A loop phenylalanine stood out at the binding site on the tail tube protein, because both helices of the 65-residue starting minibinder converged on it.

Target sequence: MDQFRLGVKGEGYAFFLPDSYNKDTKVIGGQMRRSISGKAKRDIITTKKVFSLGFTFLSADETAAIYEQFLKNIEDGKNLTFADDEGVEYTVMFANDSFGISDRQAADEVFWSGNINLEEV

Starting binder sequence: SKIKEEIKEIRAFLKYLKKKIKFVKRLEKKSSNPKLKKDIERLKKKLIRAYEAKEKELEELEKEN

Backbone model:
């Protein structure tokens, strides 16, 4: 069984088990453009993996560990290594406008839920 | 070696799972919502199964050392 993890290479990993996981391929480019001479050029089509991870019943420790990776990526500009349940590693960044794990339940016991999105660099 | 690094990684993950199972057991005990309890119990069973499977994997790797 493979082990979901996210972290900066050499600085340790946050571990987690998402309730939902989607891995998709995003196509970037493919539009024609004109050179300065007016000749048509075809843009290079590239592809990038995109990842959606859904969570329910996260502990405070899990949420804090994932949030630390969010700050390293967004505030410190560090790329992250993400490993999925197949054991494949990707270099990623957060694709969220915000952290995404914010649904805190405080009835009988505190837990968090939400979703994060990662995009291959 | 690659086997030693894999053993390290599995042990770190088992430590995580142990903490998660402890958390989920506490959440199960303290929840008063029957529908939520059912979801938590399902997660607890999944985590225990994952722990046992990973523990077996570790035992097999250690035998080969």
């Amino acid at each position: 069984m493979d082990q979901f993890r996210l972290g900066v290479k050499g600085e340790g990993y946050a571990f987690f088990l998402p309730d939902s996981y989607n891995k998709d391929t995003k196509v970037i480019g493919g539009q024609m453009r004109r050179s300065i001479s007016g000749k048509a050029k075809r843009d290079i089509i590239t592809t990038k993996k995109v990842f959606s991870l859904g969570f329910t019943f996260l502990s405070a420790d899990e949420t804090a560990a994932i949030y630390e990776q969010f700050l390293k990526n967004i505030e410190d500009g560090k790329n992250l290594t993400f490993a999925d349940d197949e054991g494949v590693e990707y270099t990623v960044m957060f694709a969220n406008d915000s952290f995404g794990i914010s649904d805190r339940q405080a009835a009988d016991e505190v837990f968090w839920s939400g979703n994060i999105n990662l995009e291959e660099v | 070696s690659k086997i030693k690094e894999e053993i390290k990684e599995i042990r770190a993950f088992l430590k995580y799972l142990k903490k998660k199972i402890k958390f989920v057991k506490r959440l199960e005990k303290k929840s008063s919502n029957p529908k939520l309890k059912k979801d938590i119990e399902r997660l607890k069973k999944k985590l225990i199964r994952a722990y046992e499977a990973k523990e077996k994997e570790l035992e097999e790797l250690e035998k080969e050392n």

This residue, target Phe57, lay against binder Leu27, Leu36, Asp39, Ile40 and Leu43. The binder's first helix also ran past target Glu62 and Phe15, and both helices reached the target's N-terminus. All structures and binding effects described here were computed with a model, and none was measured. Each design was made from, and compared with, the best one so far, termed the incumbent.

## Design 1: E9F/R26N

In the first helix, binder Glu9 formed a salt bridge with target Arg5, and binder Arg26 formed one with target Glu109. The double mutation came out ahead in the prediction and became the incumbent. Phe9 rested against target Arg5, Tyr13 and Phe15, Asn26 had no lasting contact, and binder Lys46 gained contacts with target Leu17 and Pro18. Covering an aromatic patch may have been worth more than an exposed ion pair, although neither mutation was tested alone.

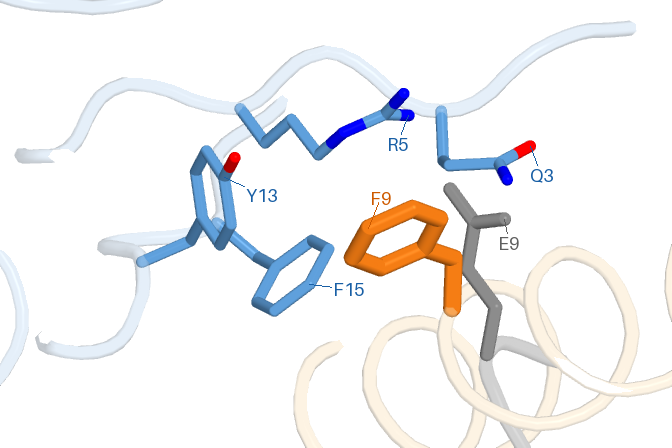
E9F is shown with the old side chain in gray, the new one in orange, and target Gln3, Arg5, Tyr13 and Phe15 in blue. Dashes in these pictures mark polar contacts in a single prediction; the text follows the consensus of the predictions, so the two can differ.

## Design 2: F9Y/K19S

Binder Phe9 lay on target Arg5, Tyr13 and Phe15, while Lys19 only grazed target Asp61. Predicted binding was essentially unchanged, and the incumbent stayed. Tyr9 kept the same partners and Ser19 had none, suggesting that either ring suited the patch and that Lys19 contributed little.

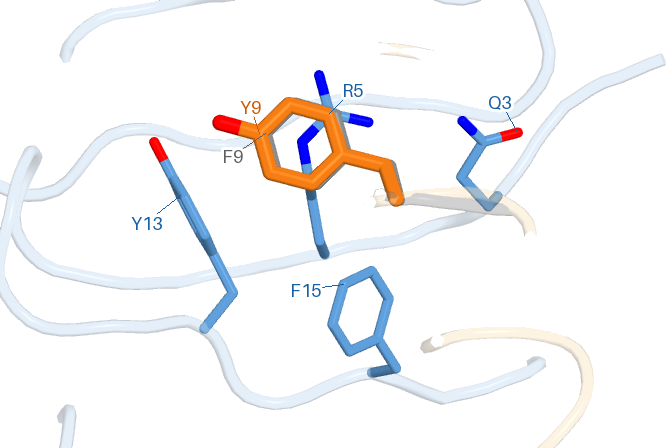
F9Y is shown beside target Gln3, Arg5, Tyr13 and Phe15.

## Design 3: F13R/K19H

Binder Phe13, in the first helix, touched target Gln3 and Phe15; Lys19 was at the margin near target Asp61. The design drew level in the prediction and was not kept. Arg13 lay along target Asp2 and Gln3 and hydrogen-bonded to the target backbone at Phe4 and Phe16, while His19 found no steady partner. The new polar bonds may have compensated for the lost aromatic packing.

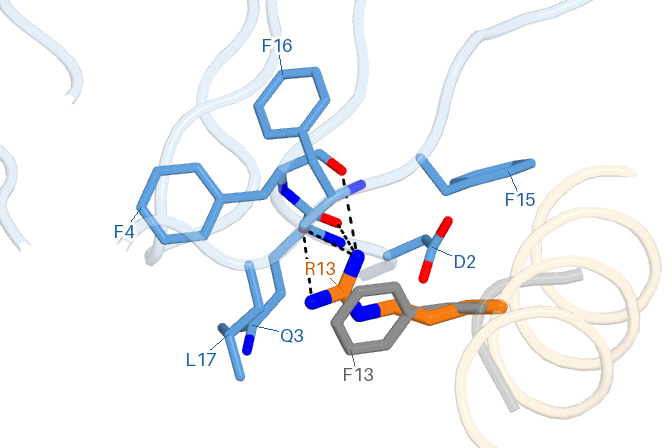
F13R is shown among target Asp2, Gln3, Phe4, Phe15 and Phe16.

## Design 4: F13L/K20M

Binder Phe13 contacted target Gln3 and Phe15, and binder Lys20 linked target Glu62, by a salt bridge, to the backbone of Phe57, by a hydrogen bond. The modelled interface deteriorated sharply. Leu13 retained its partners, but Met20 merely leaned on Glu62, the binder shifted, and its Tyr16 lost a hydrogen bond to target Leu17. Loss of the lysine's charged tip was a likely cause, though Leu13 may have contributed.

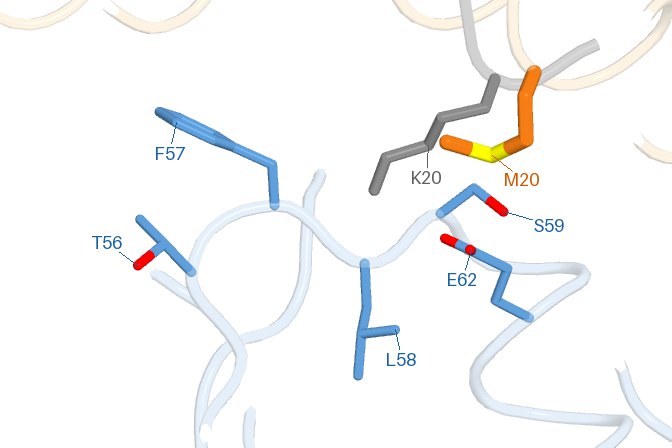
K20M is shown with target Phe57, Leu58, Ser59 and Glu62.

## Design 5: K54N

Binder Lys54, in the second helix, hydrogen-bonded to the target's Met1 backbone and Gln3 and formed a salt bridge with Asp2. The mutation was computed to be favorable and was carried forward. Asn54 kept only the bond to Met1, so the contacts did not explain the gain. A compact side chain may simply have fitted more easily beside the target's N-terminus.

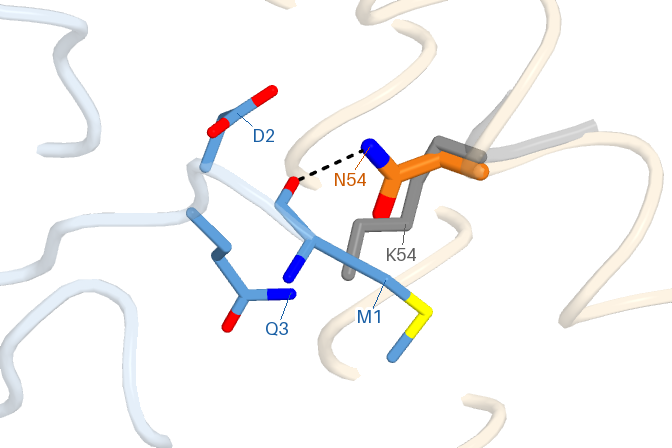
K54N is shown beside target Met1, Asp2 and Gln3.

## Design 6: N26R/N54Y

Binder Asn26 had no stable contact, and Asn54 bonded to the backbone of target Met1. This was a much poorer predicted binder. Arg26 regained its salt bridge to target Glu109 and Tyr54 bonded to target Asp2, but binder Lys46 lost target Leu17 and Pro18. The bulky tyrosine may have displaced the second helix, although its effect was not separated from that of Arg26.

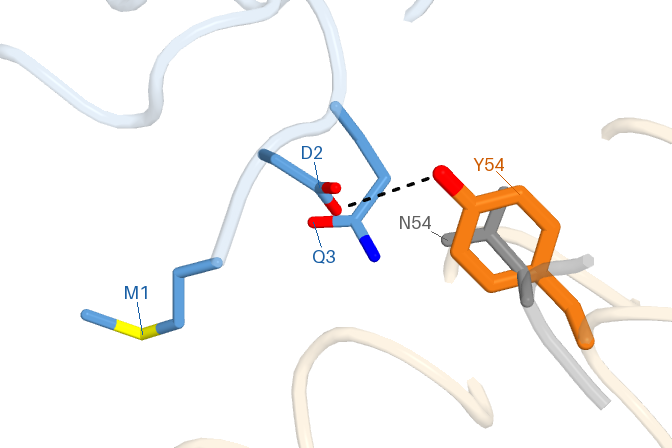
N54Y is shown beside target Met1, Asp2 and Gln3.

## Design 7: L27I/D39L

Binder Leu27 sat against target Phe57, Glu109 and Phe111, and Asp39 met Phe57 from the second helix. The pair came out behind in the prediction. Leu39 still reached Phe57, whereas Ile27 no longer did. Isoleucine branches closer to the backbone than leucine and probably filled this space less well, though Leu39 could have shared responsibility.

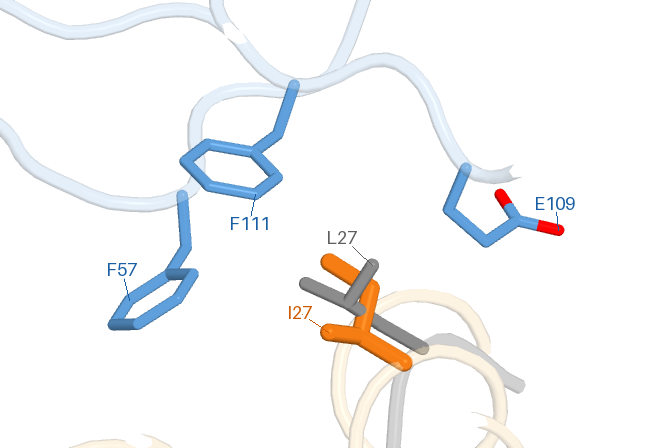
L27I is shown with target Phe57, Glu109 and Phe111.

## Design 8: K20L

Binder Lys20 paired with target Glu62 and donated a hydrogen bond to the backbone of target Phe57. Its replacement was computed to be strongly unfavorable. The binder could no longer be placed reliably, so no new contacts could be assigned. Leucine, like methionine in design 4, can make neither polar interaction, which pointed to the lysine's amino group as an anchor.

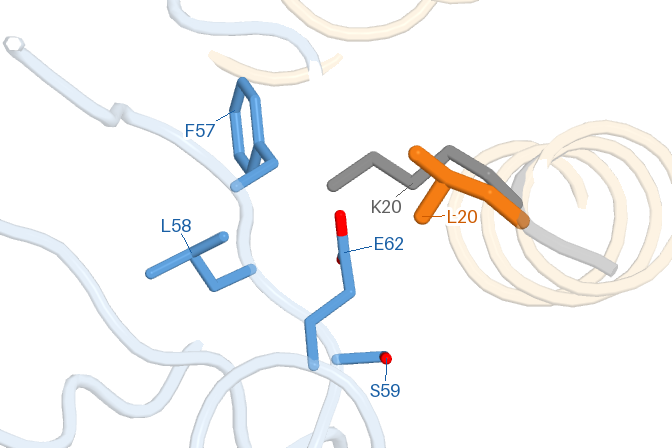
K20L is shown with target Phe57, Leu58, Ser59 and Glu62.

## Design 9: A12K/F13S

Binder Ala12 and Phe13 both touched target Phe15, and Phe13 also reached target Asp2 and Gln3. The design fell far behind in the prediction. Lys12 stayed on Phe15, but Ser13 contacted only Gln3, with which it formed a hydrogen bond. Serine was plausibly too small for a space that phenylalanine or arginine could span; a cost from the larger Lys12 was also possible.

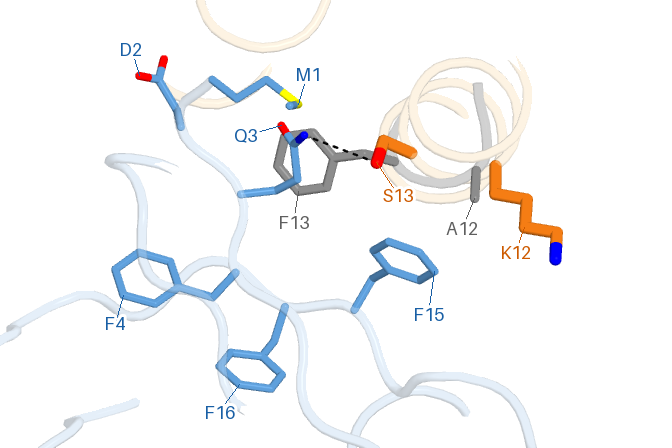
A12K/F13S is shown near target Asp2, Gln3 and Phe15.

## Design 10: D39A/N54D

In the second helix, binder Asp39 touched target Phe57 and Asn54 bonded to the target's Met1 backbone. The modelled interface was about as good as before, and the incumbent was retained. Ala39 still met Phe57, suggesting that the carboxylate was dispensable. Asp54 hydrogen-bonded to target Gln3, perhaps offsetting repulsion from nearby target Asp2.

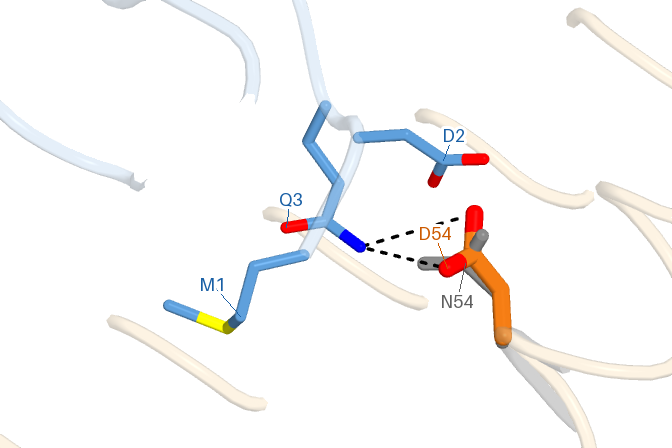
N54D is shown beside target Met1, Asp2 and Gln3.

## Design 11: L36I

Binder Leu36, in the second helix, bordered target Phe57. The mutation made no appreciable difference to predicted binding and was set aside. Ile36 kept that contact and added target Ala106, which was apparently too peripheral to matter.

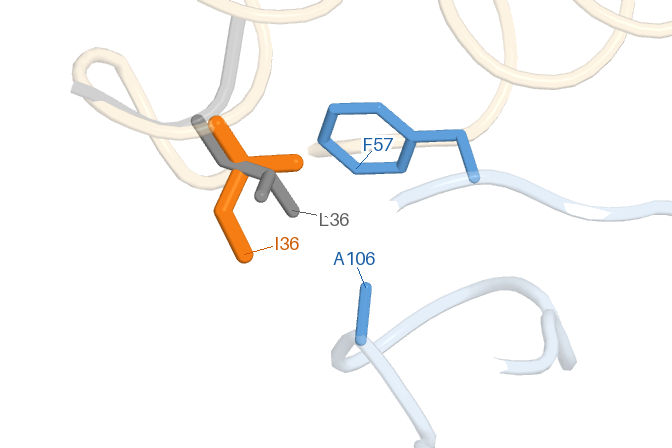
L36I is shown with target Phe57 and Ala106.

## Design 12: F13K/Y16P

Binder Phe13 lay on target Asp2, Gln3 and Phe15. Binder Tyr16 nestled against target Phe15, Phe16 and Glu62, hydrogen-bonding to Glu62 and the Leu17 backbone. The result was a poorer predicted binder. Lys13 formed a salt bridge with Asp2, but Pro16 retained only Phe15. Since position 13 had tolerated arginine, the likelier cause was proline, which removed the tyrosine's hydrogen bonds and tends to distort helices.

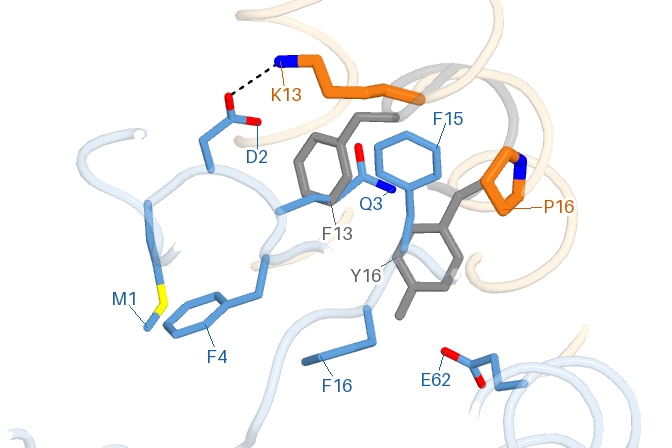
F13K/Y16P is shown among target Asp2, Gln3, Phe15, Phe16 and Glu62.

## Design 13: K19Y/A50R

Binder Lys19 brushed target Asp61, and Ala50, in the second helix, scarcely reached target Asp2 and Leu17. With both enlarged, the modelled interface deteriorated. Tyr19 hydrogen-bonded to target Ser59 and Asp61, Arg50 lay on Leu17, and binder Phe13 lost target Asp2. These contacts gave no clear explanation, though crowding by the larger side chains was conceivable.

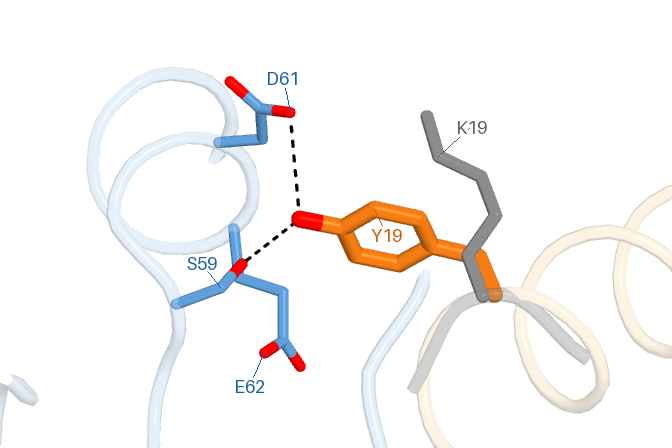
K19Y is shown with target Ser59, Asp61 and Glu62.

## Design 14: L36V

Binder Leu36 formed part of the cluster around target Phe57. Shortening it left the prediction roughly where it was, and the incumbent stood. Val36 still touched the ring, so, together with design 11, this suggested that several aliphatic shapes served equally well here.

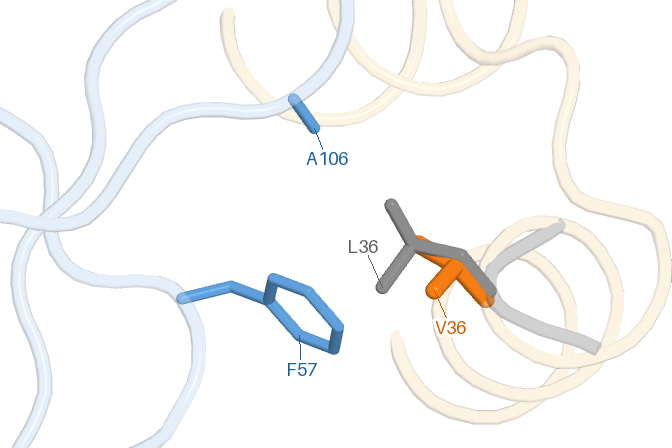
L36V is shown with target Phe57 and Ala106.

## Design 15: I40Y

Binder Ile40 pressed against target Phe57 from the second helix. Tyrosine here was computed to be highly unfavorable. Tyr40 reached target Glu109 as well as Phe57, but binder Leu27 lost both target Phe57 and Phe111. The large ring probably overfilled the cluster and pushed the leucine away, recalling the contact lost in design 7.

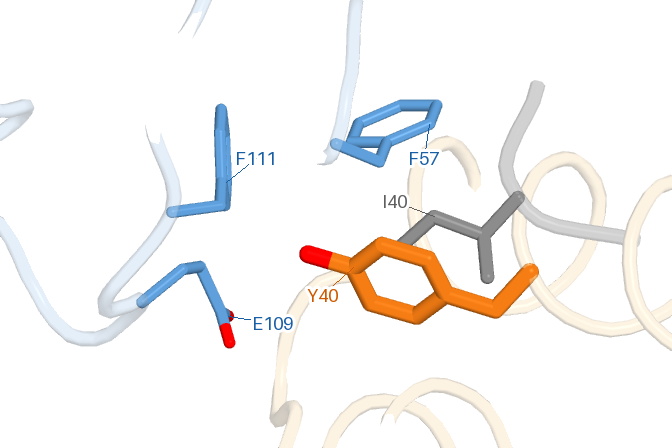
I40Y is shown with target Phe57, Glu109 and Phe111.

## Design 16: E57W

Binder Glu57, late in the second helix, lay against target Met1. The design came out neither ahead nor behind in the prediction and was not adopted. Trp57 also rested on Met1, as binder Asn54 now did, so extra bulk at this edge seemed to offer little by itself.

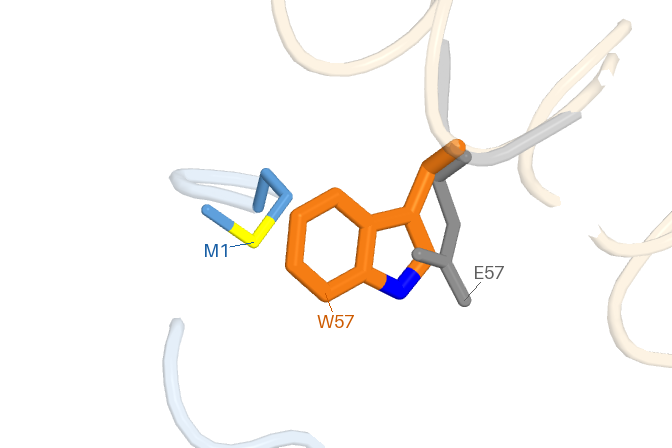
E57W is shown beside target Met1.

## Design 17: I10T/E57Y

Binder Ile10, in the first helix, made only glancing contact with target Gln3, while binder Glu57 touched target Met1. The modelled interface improved, and both mutations were kept. Thr10 hydrogen-bonded to Gln3, as did binder Asn54, and Tyr57 lay on Met1. A small polar partner for the glutamine was a plausible source of the gain, given the neutral result with Trp57, but tyrosine was never tested alone.

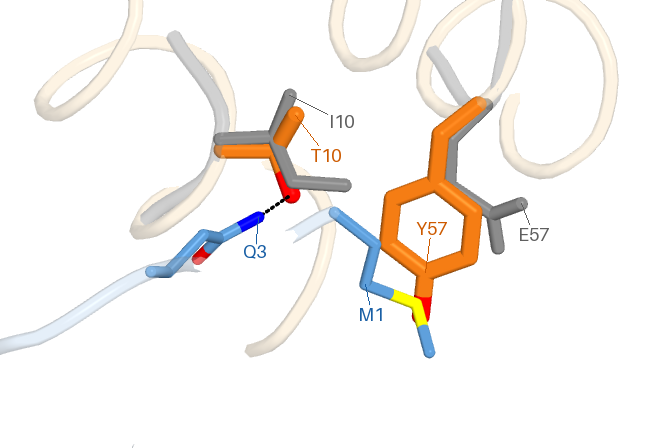
I10T/E57Y is shown with target Met1 and Gln3.

## The final design and the target's preferences

Design 17 was the best overall. It carried E9F/I10T/R26N/K54N/E57Y, was a far better predicted binder than the starting sequence, and had a confidently modelled interface.

Final binder sequence: SKIKEEIKFTRAFLKYLKKKIKFVKNLEKKSSNPKLKKDIERLKKKLIRAYEANEKYLEELEKEN

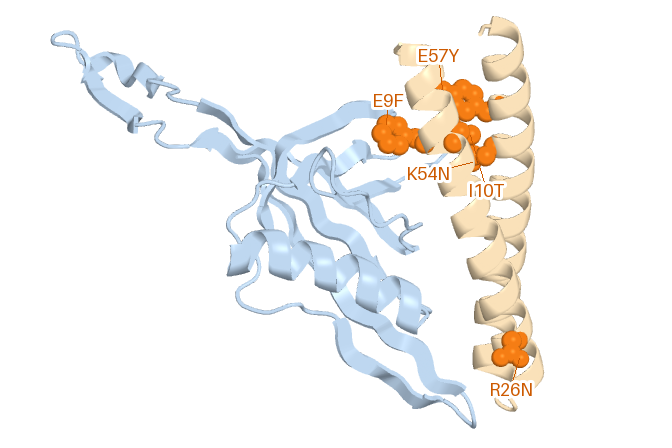
The final complex is shown with the target in pale blue, the binder in pale orange, and side chains that differ from the start as orange spheres.

At the center of the site, the predictions favored keeping binder Lys20, bridging target Glu62 and the Phe57 backbone, and binder Tyr16, combining ring packing with hydrogen bonds. Around target Phe57 they favored a fitted aliphatic cluster, with leucine at binder position 27 and isoleucine at 40. Position 36 accepted leucine, isoleucine or valine, and 39 tolerated alanine. Binder Phe23, Lys30 and Leu43 also lined the interface but were never varied.

Toward the target's N-terminus, the predictions favored an aromatic ring at binder position 9, a large side chain such as phenylalanine or arginine at 13, a compact polar one at 54, and Thr10 together with Tyr57. Designs fared worse in the model when they included a nonpolar residue at 20, isoleucine at 27, proline at 16, serine at 13, or tyrosine at 40 or 54, or when they enlarged 19 and 50 together. Of these, only the penalties at 20 and 40 were isolated by single mutations.